# Designing an antibody against peptide methionine sulfoxide reductase

The target was peptide methionine sulfoxide reductase from Alphaproteobacteria.

Target sequence, possibly a single domain: MNAFLDALDRLPVGYSEGLYRGTRWAVTLSASSDERRRWLWGEELGGAGRVSFNLYMLESGPALRPCEMPAEDVVAFVLGYEPEDAQPAEAVR

Starting antibody Fv, with heavy (HC) and light (LC) chains each numbered sequentially: VH: EVQLVESGGGLVQPGGSLRLSCAASGFTFSRYFMNWVRQAPGKGLEWVSYISGLGGFIYYADSVKGRFTISRDNAKNSLYLQMNSLRAEDTAVYYCARDDFPSDVYKGFDHWGQGTLVTVSS VL: DIQLTQSPSSLSASVGDRVTITCQASQDDLLIFNWYQQKPGKAPKLLIYDASNLHTGVPSRFSGSGSGTDFTFTISSLQPEDIATYYCQQDEPFRERTFGGGTKVEIK

Folding the sequences together gives this model.
């Protein structure tokens, strides 16, 4: 959990592109206004891979909710995703 | 400025088909999830479908599943809704709506088009 | 699917009155709630996101509160231009969305 949260905190907020296990991915990380809810969505460019999860920072501790996939796959993605130089987040603003 | 303009609505008989378009401008279209939301005359809002930025993930409301197909052409900044096997209950104003997901702080459906009317009637 | 019960379905109030609209979810799925305004013949407009945050350009007489399953939308002093139908929405990225049934607000 700590390694996962640390890796997640280093990812670009908003849209990014990068590499995961040798293929290119488009990844978006967004948060609620109080940052207690975070959402990640990733799609493999030119392939069928996808990743998504909701993370809630509850008083009882962090709660990871993968969307239709095993939690270990989400953790592996966040630990292994290497964002490239950030593209300008023009439309997000 | 962000703009969304729907087109393609009209009168169609039950069992017929219609294709709606939504032209987008003022933002990087391929980064945003897009949605269709409809409103029957005198009724409330009903979410219809969404499509992810690259088109790899698609979801439909049960009421339209199997009859409607959402798609996008990111090179043309356009969102589409192909509606087949139309029924009288599909009569509505159809809106395209931008999902604000790629922003740093998520805000929901932050921009809507003006809507296009679909009337399904004999 | 989550069911949203929005109350009341319609109301009439005088200019200057405080107006309160409620939205109740059938269960607490840790989802966010937004509020939209729709004036006659117009597209919906986002007013409040994530229960209590005003969207850019929204007048301060509009406010929202709540958590869990019970959410409240308030107009502190109703103005003639606030004649509209108001919708709550349960929202989360990558999920289907649900709208409340709407509340039509009129001036008496």
């Amino acid at each position: 959990m700590n390694a996962f949260l640390d890796a997640l905190d280093r990812l670009p907020v908003g849209y990014s592109e990068g590499l995961y296990r040798g293929t290119r991915w488009a990844v978006t990380l967004s948060a609620s206004s109080d940052e207690r809810r975070r959402w990640l969505w990733g799609e493999e460019l030119g392939g069928a891979g996808r990743v998504s999860f909701n993370l809630y920072m509850l008083e009882s501790g962090p709660a990871l909710r993968p969307c239709e996939m095993p939690a270990e796959d989400v953790v592996a993605f966040v630990l292994g995703y290497e964002p490239e130089d950030a593209q300008p987040a023009e439309a997000v603003r | 400025e962000v703009q969304l303009v729907e087109s393609g609505g009209g009168l169609v008989q039950p069992g017929g088909s219609l294709r709606l378009s939504c032209a987008a401008s003022g933002f990087t279209f391929s980064r945003y999830f897009m949605n269709w939301v409809r409103q029957a005359p005198g009724k409330g809002l009903e979410w219809v479908s969404y499509i992810s930025g690259l088109g790899g993930f698609i979801y439909y409301a049960d009421s339209v599943k199997g009859r409607f197909t959402i798609s996008r052409d990111n090179a043309k900044n356009s969102l589409y809704l192909q509606m087949n096997s139309l029924r009288a209950e599909d009569t509505a104003v159809y809106y395209c709506a931008r999902d604000d997901f790629p922003s740093d702080v998520y805000k929901g459906f932050d921009h809507w088009g003006q809507g296009t009317l679909v009337t399904v009637s004999s | 699917d989550i069911q949203l019960t929005q109350s009341p379905s319609s109301l009439s109030a005088s200019v200057g009155d405080r107006v309160t609209i409620t939205c109740q979810a059938s269960q607490d799925d840790l989802l966010i709630f937004n509020w939209y305004q729709q004036k006659p013949g117009k597209a919906p407009k986002l007013l409040i996101y994530d229960a209590s945050n005003l969207h850019t350009g929204v007048p301060s007489r509009f406010s929202g509160s709540g958590s869990g399953t019970d959410f409240t939308f308030t107009i502190s002093s109703l103005q003639p231009e606030d004649i509209a139908t108001y919708y709550c929405q349960q929202d989360e990225p990558f999920r289907e969305r649900t709208f409340g049934g709407g509340t039509k607000v009129e001036i008496k």

Every structure and binding effect here is a prediction model's informed guess, and none was measured.

## The heavy-chain loops and the surface around target Trp39

The first variant combined HC Y32F, HC S52K, HC L54H and LC E92L, and was far less likely to bind, by the model, than the starting design, which remained the template. Originally, HC Ser52 lay against target Trp41 and hydrogen-bonded to Glu43. HC Leu54 touched target Glu43 and Leu45 and bonded to Glu43 through its backbone. LC Glu92 rested on target Trp39 and hydrogen-bonded to Asn54 and Tyr56, while HC Tyr32 had no lasting partner.

The model could not place this variant with confidence, so its contacts are unknown. Lysine may have been too long for the serine's spot, and leucine cannot make glutamate's side-chain hydrogen bonds, but no single mutation could be blamed.

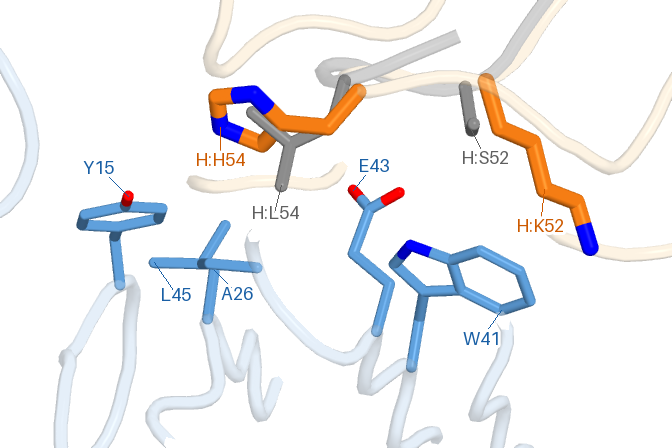
HC L54H and S52K with target Tyr15, Ala26, Trp41, Glu43 and Leu45, showing old side chains in gray, new ones in orange and target residues in blue. These views use one predicted model apiece and draw its polar contacts as dashes; a bond that most other predictions lack is treated as absent in the text.

Pairing HC Y32H with LC P93T left predicted binding about the same, and neither was kept. The histidine stayed clear of the target, and the threonine leaned on target Trp39 as the proline had. Elsewhere, HC Phe57 gained contact with target Glu43, Val51 and Ser52, while losses included the salt bridge from LC Asp50 to target Arg37. These shifts may have offset each other.

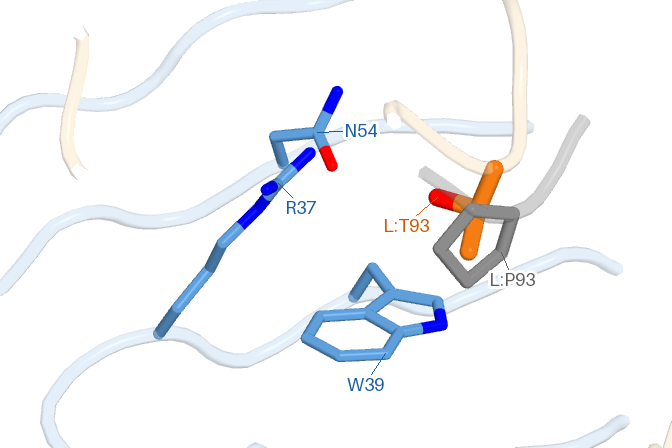
LC P93T with target Arg37, Trp39 and Asn54.

HC Y32F alone scored level with the template and was set aside. It removed a hydroxyl from a ring that made no consistent target contact before or after, although the backbone of LC Leu31 picked up a hydrogen bond to target Arg37. This mutation was therefore unlikely to explain the first variant's drop by itself.

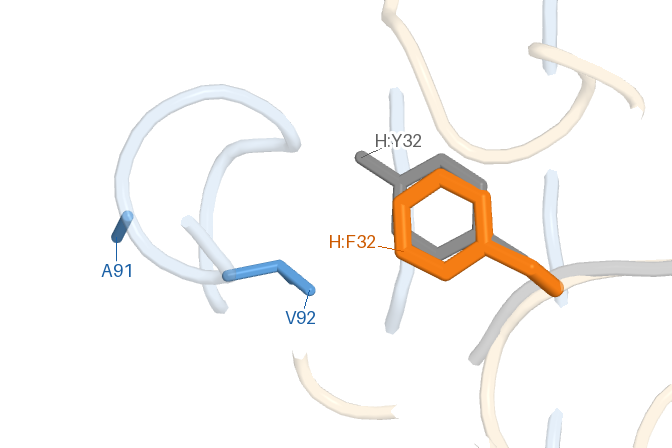
HC Y32F with target Ala91 and Val92.

LC I32F was predicted to bind worse and was dropped. The CDR-L1 isoleucine had touched target Arg37, whereas the phenylalanine lay against target Ser32 and Trp39. Nearby light-chain residues gained contact with Arg37, but hydrogen bonds from HC Thr28, Arg31 and Phe101 to target Glu90, Gln87 and Ser30, respectively, disappeared. The larger ring may have shifted how the whole antibody sat.

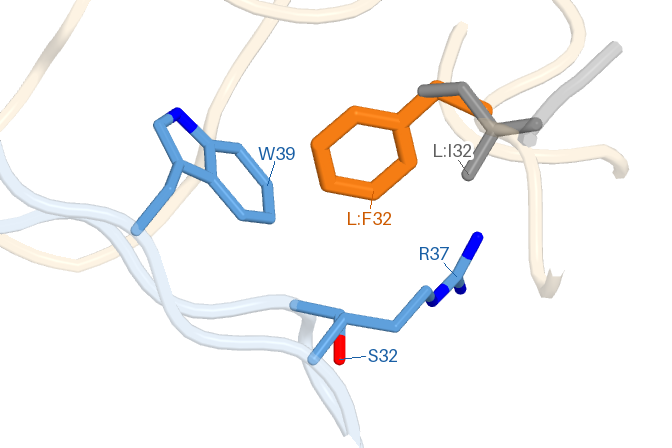
LC I32F with target Ser32, Arg37 and Trp39.

With HC Y32R, the prediction hardly moved, and the template stood. Arginine can pair with an acid, but this one only grazed target Glu90 and Ala91, and contacts elsewhere were both gained and lost. With aromatic and charged residues faring alike, this CDR-H1 position seemed to matter little.

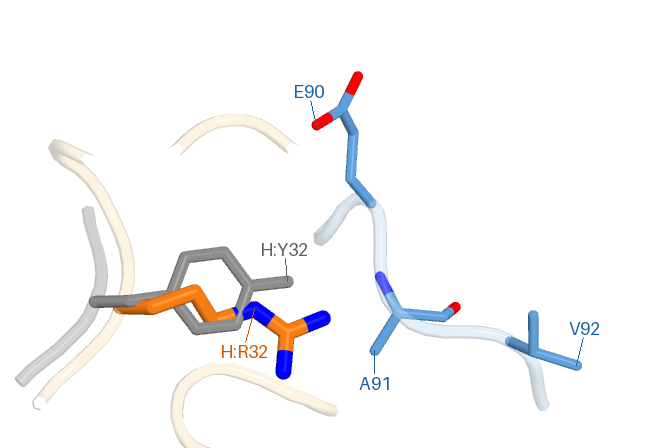
HC Y32R with target Glu90, Ala91 and Val92.

## CDR-H2, CDR-H3 and CDR-L3

HC G56L together with HC D104A brought a predicted gain and became the template. In CDR-H2, the leucine preserved the glycine's backbone hydrogen bond to target Glu43 and added side-chain contact with Glu43 and Ala48. In CDR-H3, the alanine did what the aspartate had done, touching target Val13 and bonding backbone to backbone with Ala31.

The leucine plausibly covered surface that glycine left bare, and the alanine may have spared a charge from sitting beside a nonpolar valine. Neither mutation was tested alone, so the credit could not be divided.

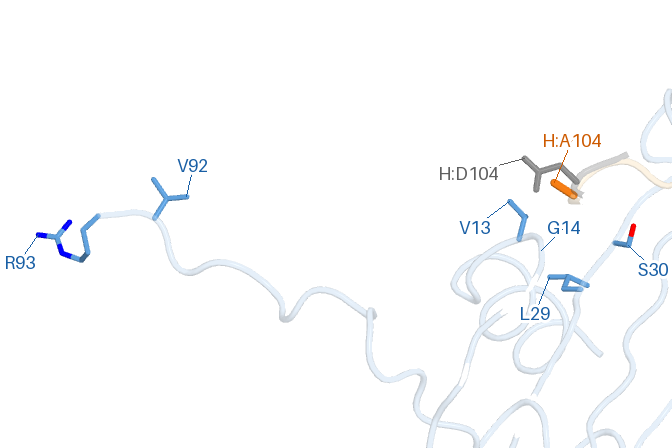
HC D104A with target Val13, Gly14, Leu29, Ser30, Val92 and Arg93.

LC P93S scored above that template and replaced it. The CDR-L3 proline had simply rested against target Trp39. Serine kept that contact and added hydrogen bonds to Trp39 and Asn54. Next door, LC Phe94 gained contact with target Phe53 and Asn54, though a few heavy-chain contacts with target Trp41 and Ser30 were lost.

A small polar residue seemed to suit this spot. A hydroxyl alone was evidently not enough, since threonine had made no such bonds in an earlier background. Its extra methyl group may have restricted the fit.

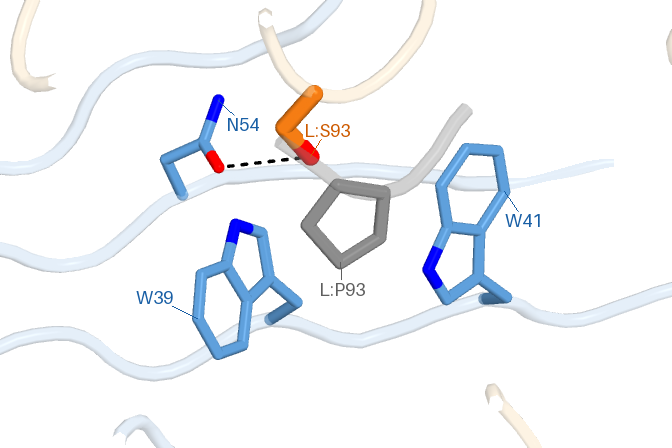
LC P93S with target Trp39, Trp41 and Asn54.

The combination of HC D100W and LC D29S was expected to hurt and went no further. HC Asp100 had no regular target partner, and the tryptophan reached target Glu90. LC Asp29 had only brushed target Tyr56, and the serine brushed both Tyr56 and Arg37. An unfavorable approach between LC Asp50 and target Asp34 also vanished. These contacts did not explain the loss, though either aspartate might have helped shape its loop.

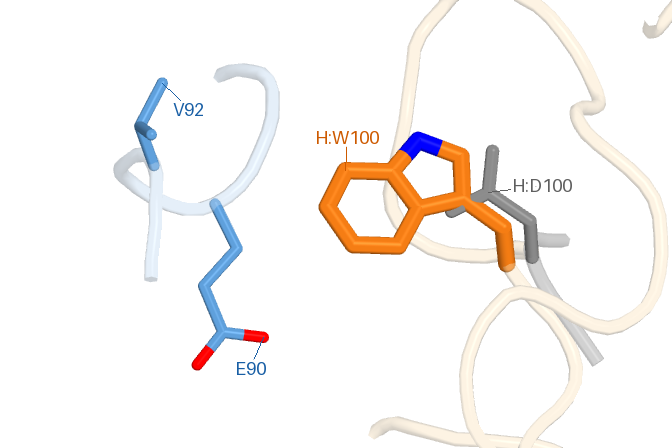
HC D100W with target Glu90 and Val92.

## CDR-L1 and the tip of CDR-H3

LC L30E made no clear difference to predicted binding and was not adopted at this point. The leucine had lain against target Tyr56. Glutamate kept that contact, reached Leu58, formed a salt bridge with Arg36 and bonded to Arg37 through its backbone. An acid is a natural match for these arginines, but the cost of stripping water from the charges may have canceled the benefit.

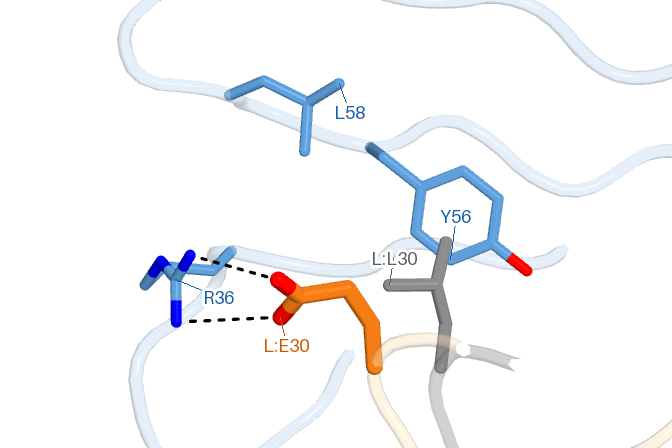
LC L30E with target Arg36, Tyr56 and Leu58.

HC S103G was also neutral in the model, leaving the template unchanged. This CDR-H3 residue hydrogen-bonded to target Ser30 through its backbone, which glycine did equally well. The serine side chain appeared dispensable.

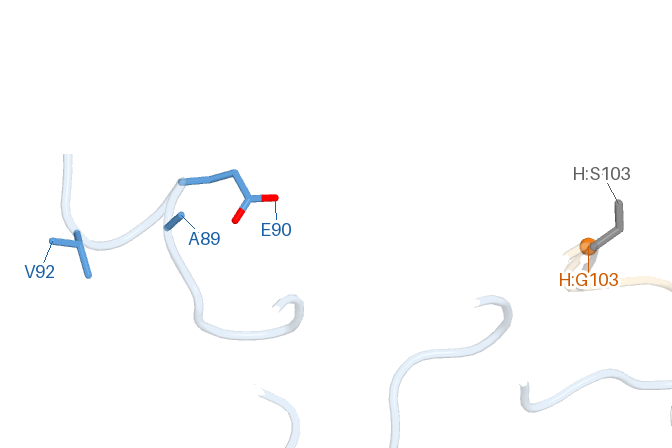
HC S103G with target Ala89, Glu90 and Val92.

Putting HC S103G and LC L30E together again scored about even with the template, which stayed. The glycine held its backbone bond to target Ser30, and the glutamate touched target Tyr56 and made a backbone bond to Arg37. This time the Arg36 salt bridge was absent, suggesting that it was not a dependable feature.

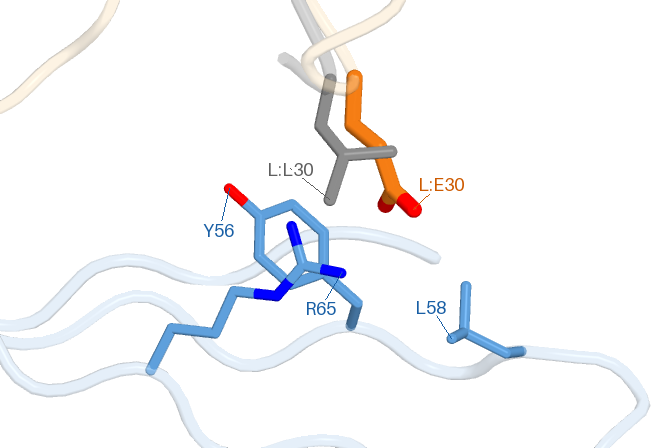
LC L30E with target Tyr56, Leu58 and Arg65.

## The surfaces around target Trp41 and Trp39

A variant carrying HC L56E, HC F57Q, HC S103G and LC F94E showed a predicted loss and was discarded. In the template, HC Leu56 covered target Glu43, Ala48 and Arg50. HC Phe57 and LC Phe94 both lay against target Trp41 and Ser52, among other neighbors.

The variant docked in a different pose. HC Glu56 moved to target Glu68, HC Gln57 to Cys67, and LC Glu94 to Asn54, Tyr56 and Arg65. HC Gly103 lost the Ser30 bond and only skimmed target Trp39. Because S103G had been neutral alone, the likelier cause was replacing the hydrophobic side chains with polar ones, including an acid where target Glu43 had been close by.

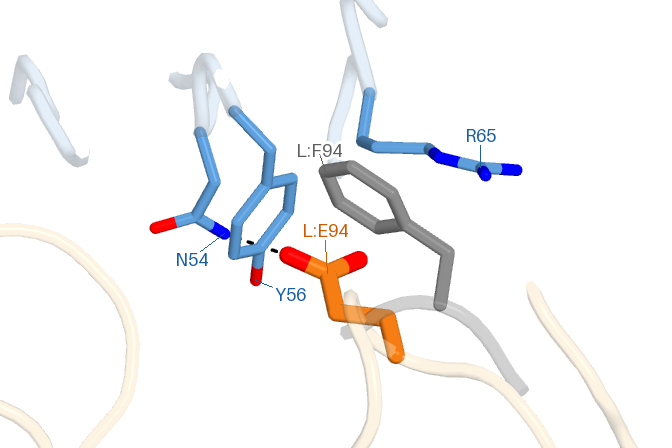
LC F94E with target Asn54, Tyr56 and Arg65, the old binder laid onto the new pose.

LC I32V was predicted to bind about as well as the template and was not taken up on its own. The isoleucine by now rested on target Trp39, and valine, one carbon smaller, did the same. Trimming this side chain was tolerated where enlarging it to phenylalanine had not been.

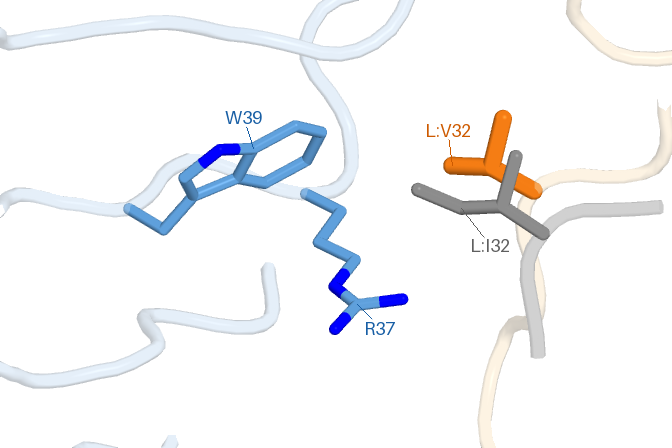
LC I32V with target Arg37 and Trp39.

Combining HC A104G with LC L30E, I32V and F33L was expected to help, and this variant became the template. HC Gly104 kept the backbone pairing with target Ala31 but gave up alanine's contact with Val13 and its bond to Ser30. LC Glu30 added a salt bridge to target Arg36 and contact with Arg37 and Leu58, while staying on Tyr56. LC Val32 remained against target Trp39, and LC position 33 did not engage the target as either residue.

Target Arg36 also gained a salt bridge from LC Asp50 and a backbone hydrogen bond from LC Leu31. Meanwhile, LC Ser93 lost its bond to target Asn54, and HC Phe101 left Trp41 but bonded to Ser30. Since L30E and I32V had each been neutral, the gain presumably came from the other mutations or from the combination, perhaps by letting the light chain settle around Arg36.

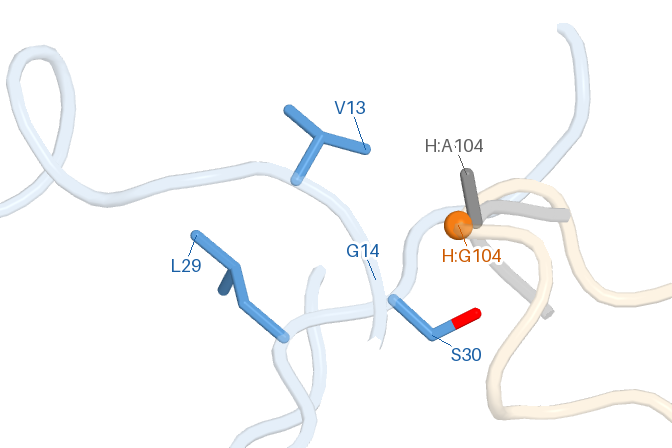
HC A104G with target Val13, Gly14, Leu29 and Ser30.

HC P102S, HC V105G, LC V32Y and LC F94G together scored far below the template and were not kept. HC Ser102 preserved proline's backbone pairing with target Tyr15 and added a hydrogen bond to Glu90. The glycines, however, left little to touch the target with. HC Gly105 lost valine's contact with target Ser33, and LC Gly94 scarcely reached Trp41.

LC Tyr32 lay against target Arg37 as well as Trp39. The backbone bond from LC Leu31 switched from target Arg36 to Arg37, and HC Tyr106 lost its pairing with target Ala31. Lost hydrophobic contact, a looser CDR-H3 and another bulky ring at LC position 32 could all have contributed.

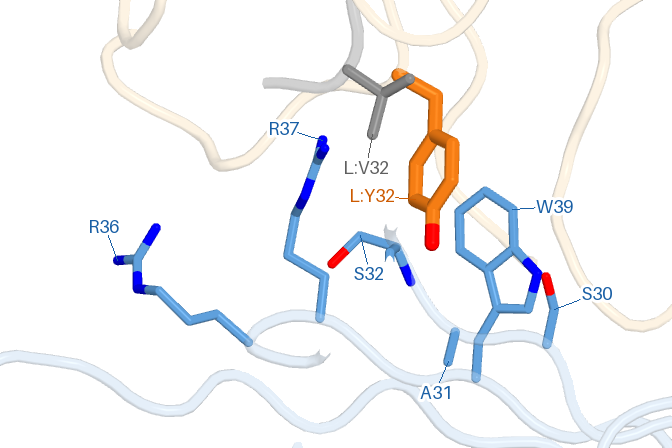
LC V32Y with target Ser30, Ala31, Ser32, Arg36, Arg37 and Trp39.

## The interface as a whole

The best design carried HC G56L and D104G (by way of alanine), plus LC L30E, I32V, F33L and P93S. It was predicted to bind far better than the starting antibody, with a confidently modelled interface.

Final sequence: VH: EVQLVESGGGLVQPGGSLRLSCAASGFTFSRYFMNWVRQAPGKGLEWVSYISGLGLFIYYADSVKGRFTISRDNAKNSLYLQMNSLRAEDTAVYYCARDDFPSGVYKGFDHWGQGTLVTVSS VL: DIQLTQSPSSLSASVGDRVTITCQASQDDELVLNWYQQKPGKAPKLLIYDASNLHTGVPSRFSGSGSGTDFTFTISSLQPEDIATYYCQQDESFRERTFGGGTKVEIK

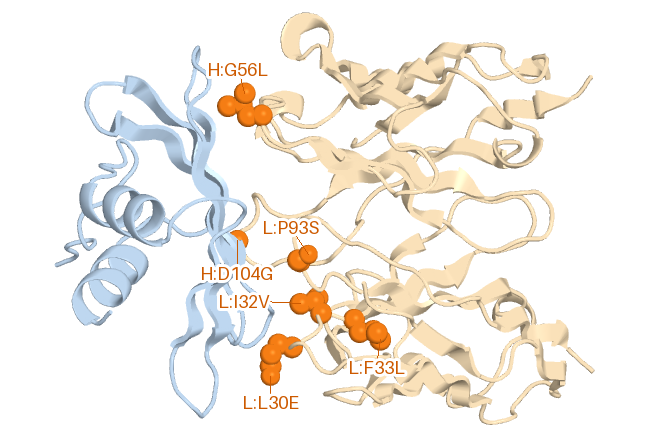
The final complex, with the target in pale blue, the binder in pale orange and side chains that differ from the start as orange spheres.

The predictions favored hydrophobic cover for the target's two tryptophans. Trp41 was met by the rings of HC Phe33, Tyr50 and Phe57 and LC Phe94, and Trp39 by HC Phe101, HC Tyr106 and LC Val32. Beside Trp41, they favored a CDR-H2 that bonded to target Glu43 through HC Ser52 and its backbone, with leucines at HC 54 and 56 lying over the neighboring surface.

CDR-H3 held target Tyr15, Ser30 and Ala31 largely by backbone hydrogen bonds, and small residues sufficed at HC 103 and 104. In the light chain, the model favored serine at 93 and isoleucine or valine at 32. Acids at LC 30 and 50 paired with target Arg36 in the best design, although adding the LC 30 acid alone brought no predicted gain.

The predictions argued against an aromatic ring at LC 32. With less certainty, because these mutations came in groups, they also argued against making HC 56 or 57 polar, removing the ring at LC 94, or replacing HC Ser52, HC Leu54 and LC Glu92 together. HC 32 offered little to gain with any residue tried.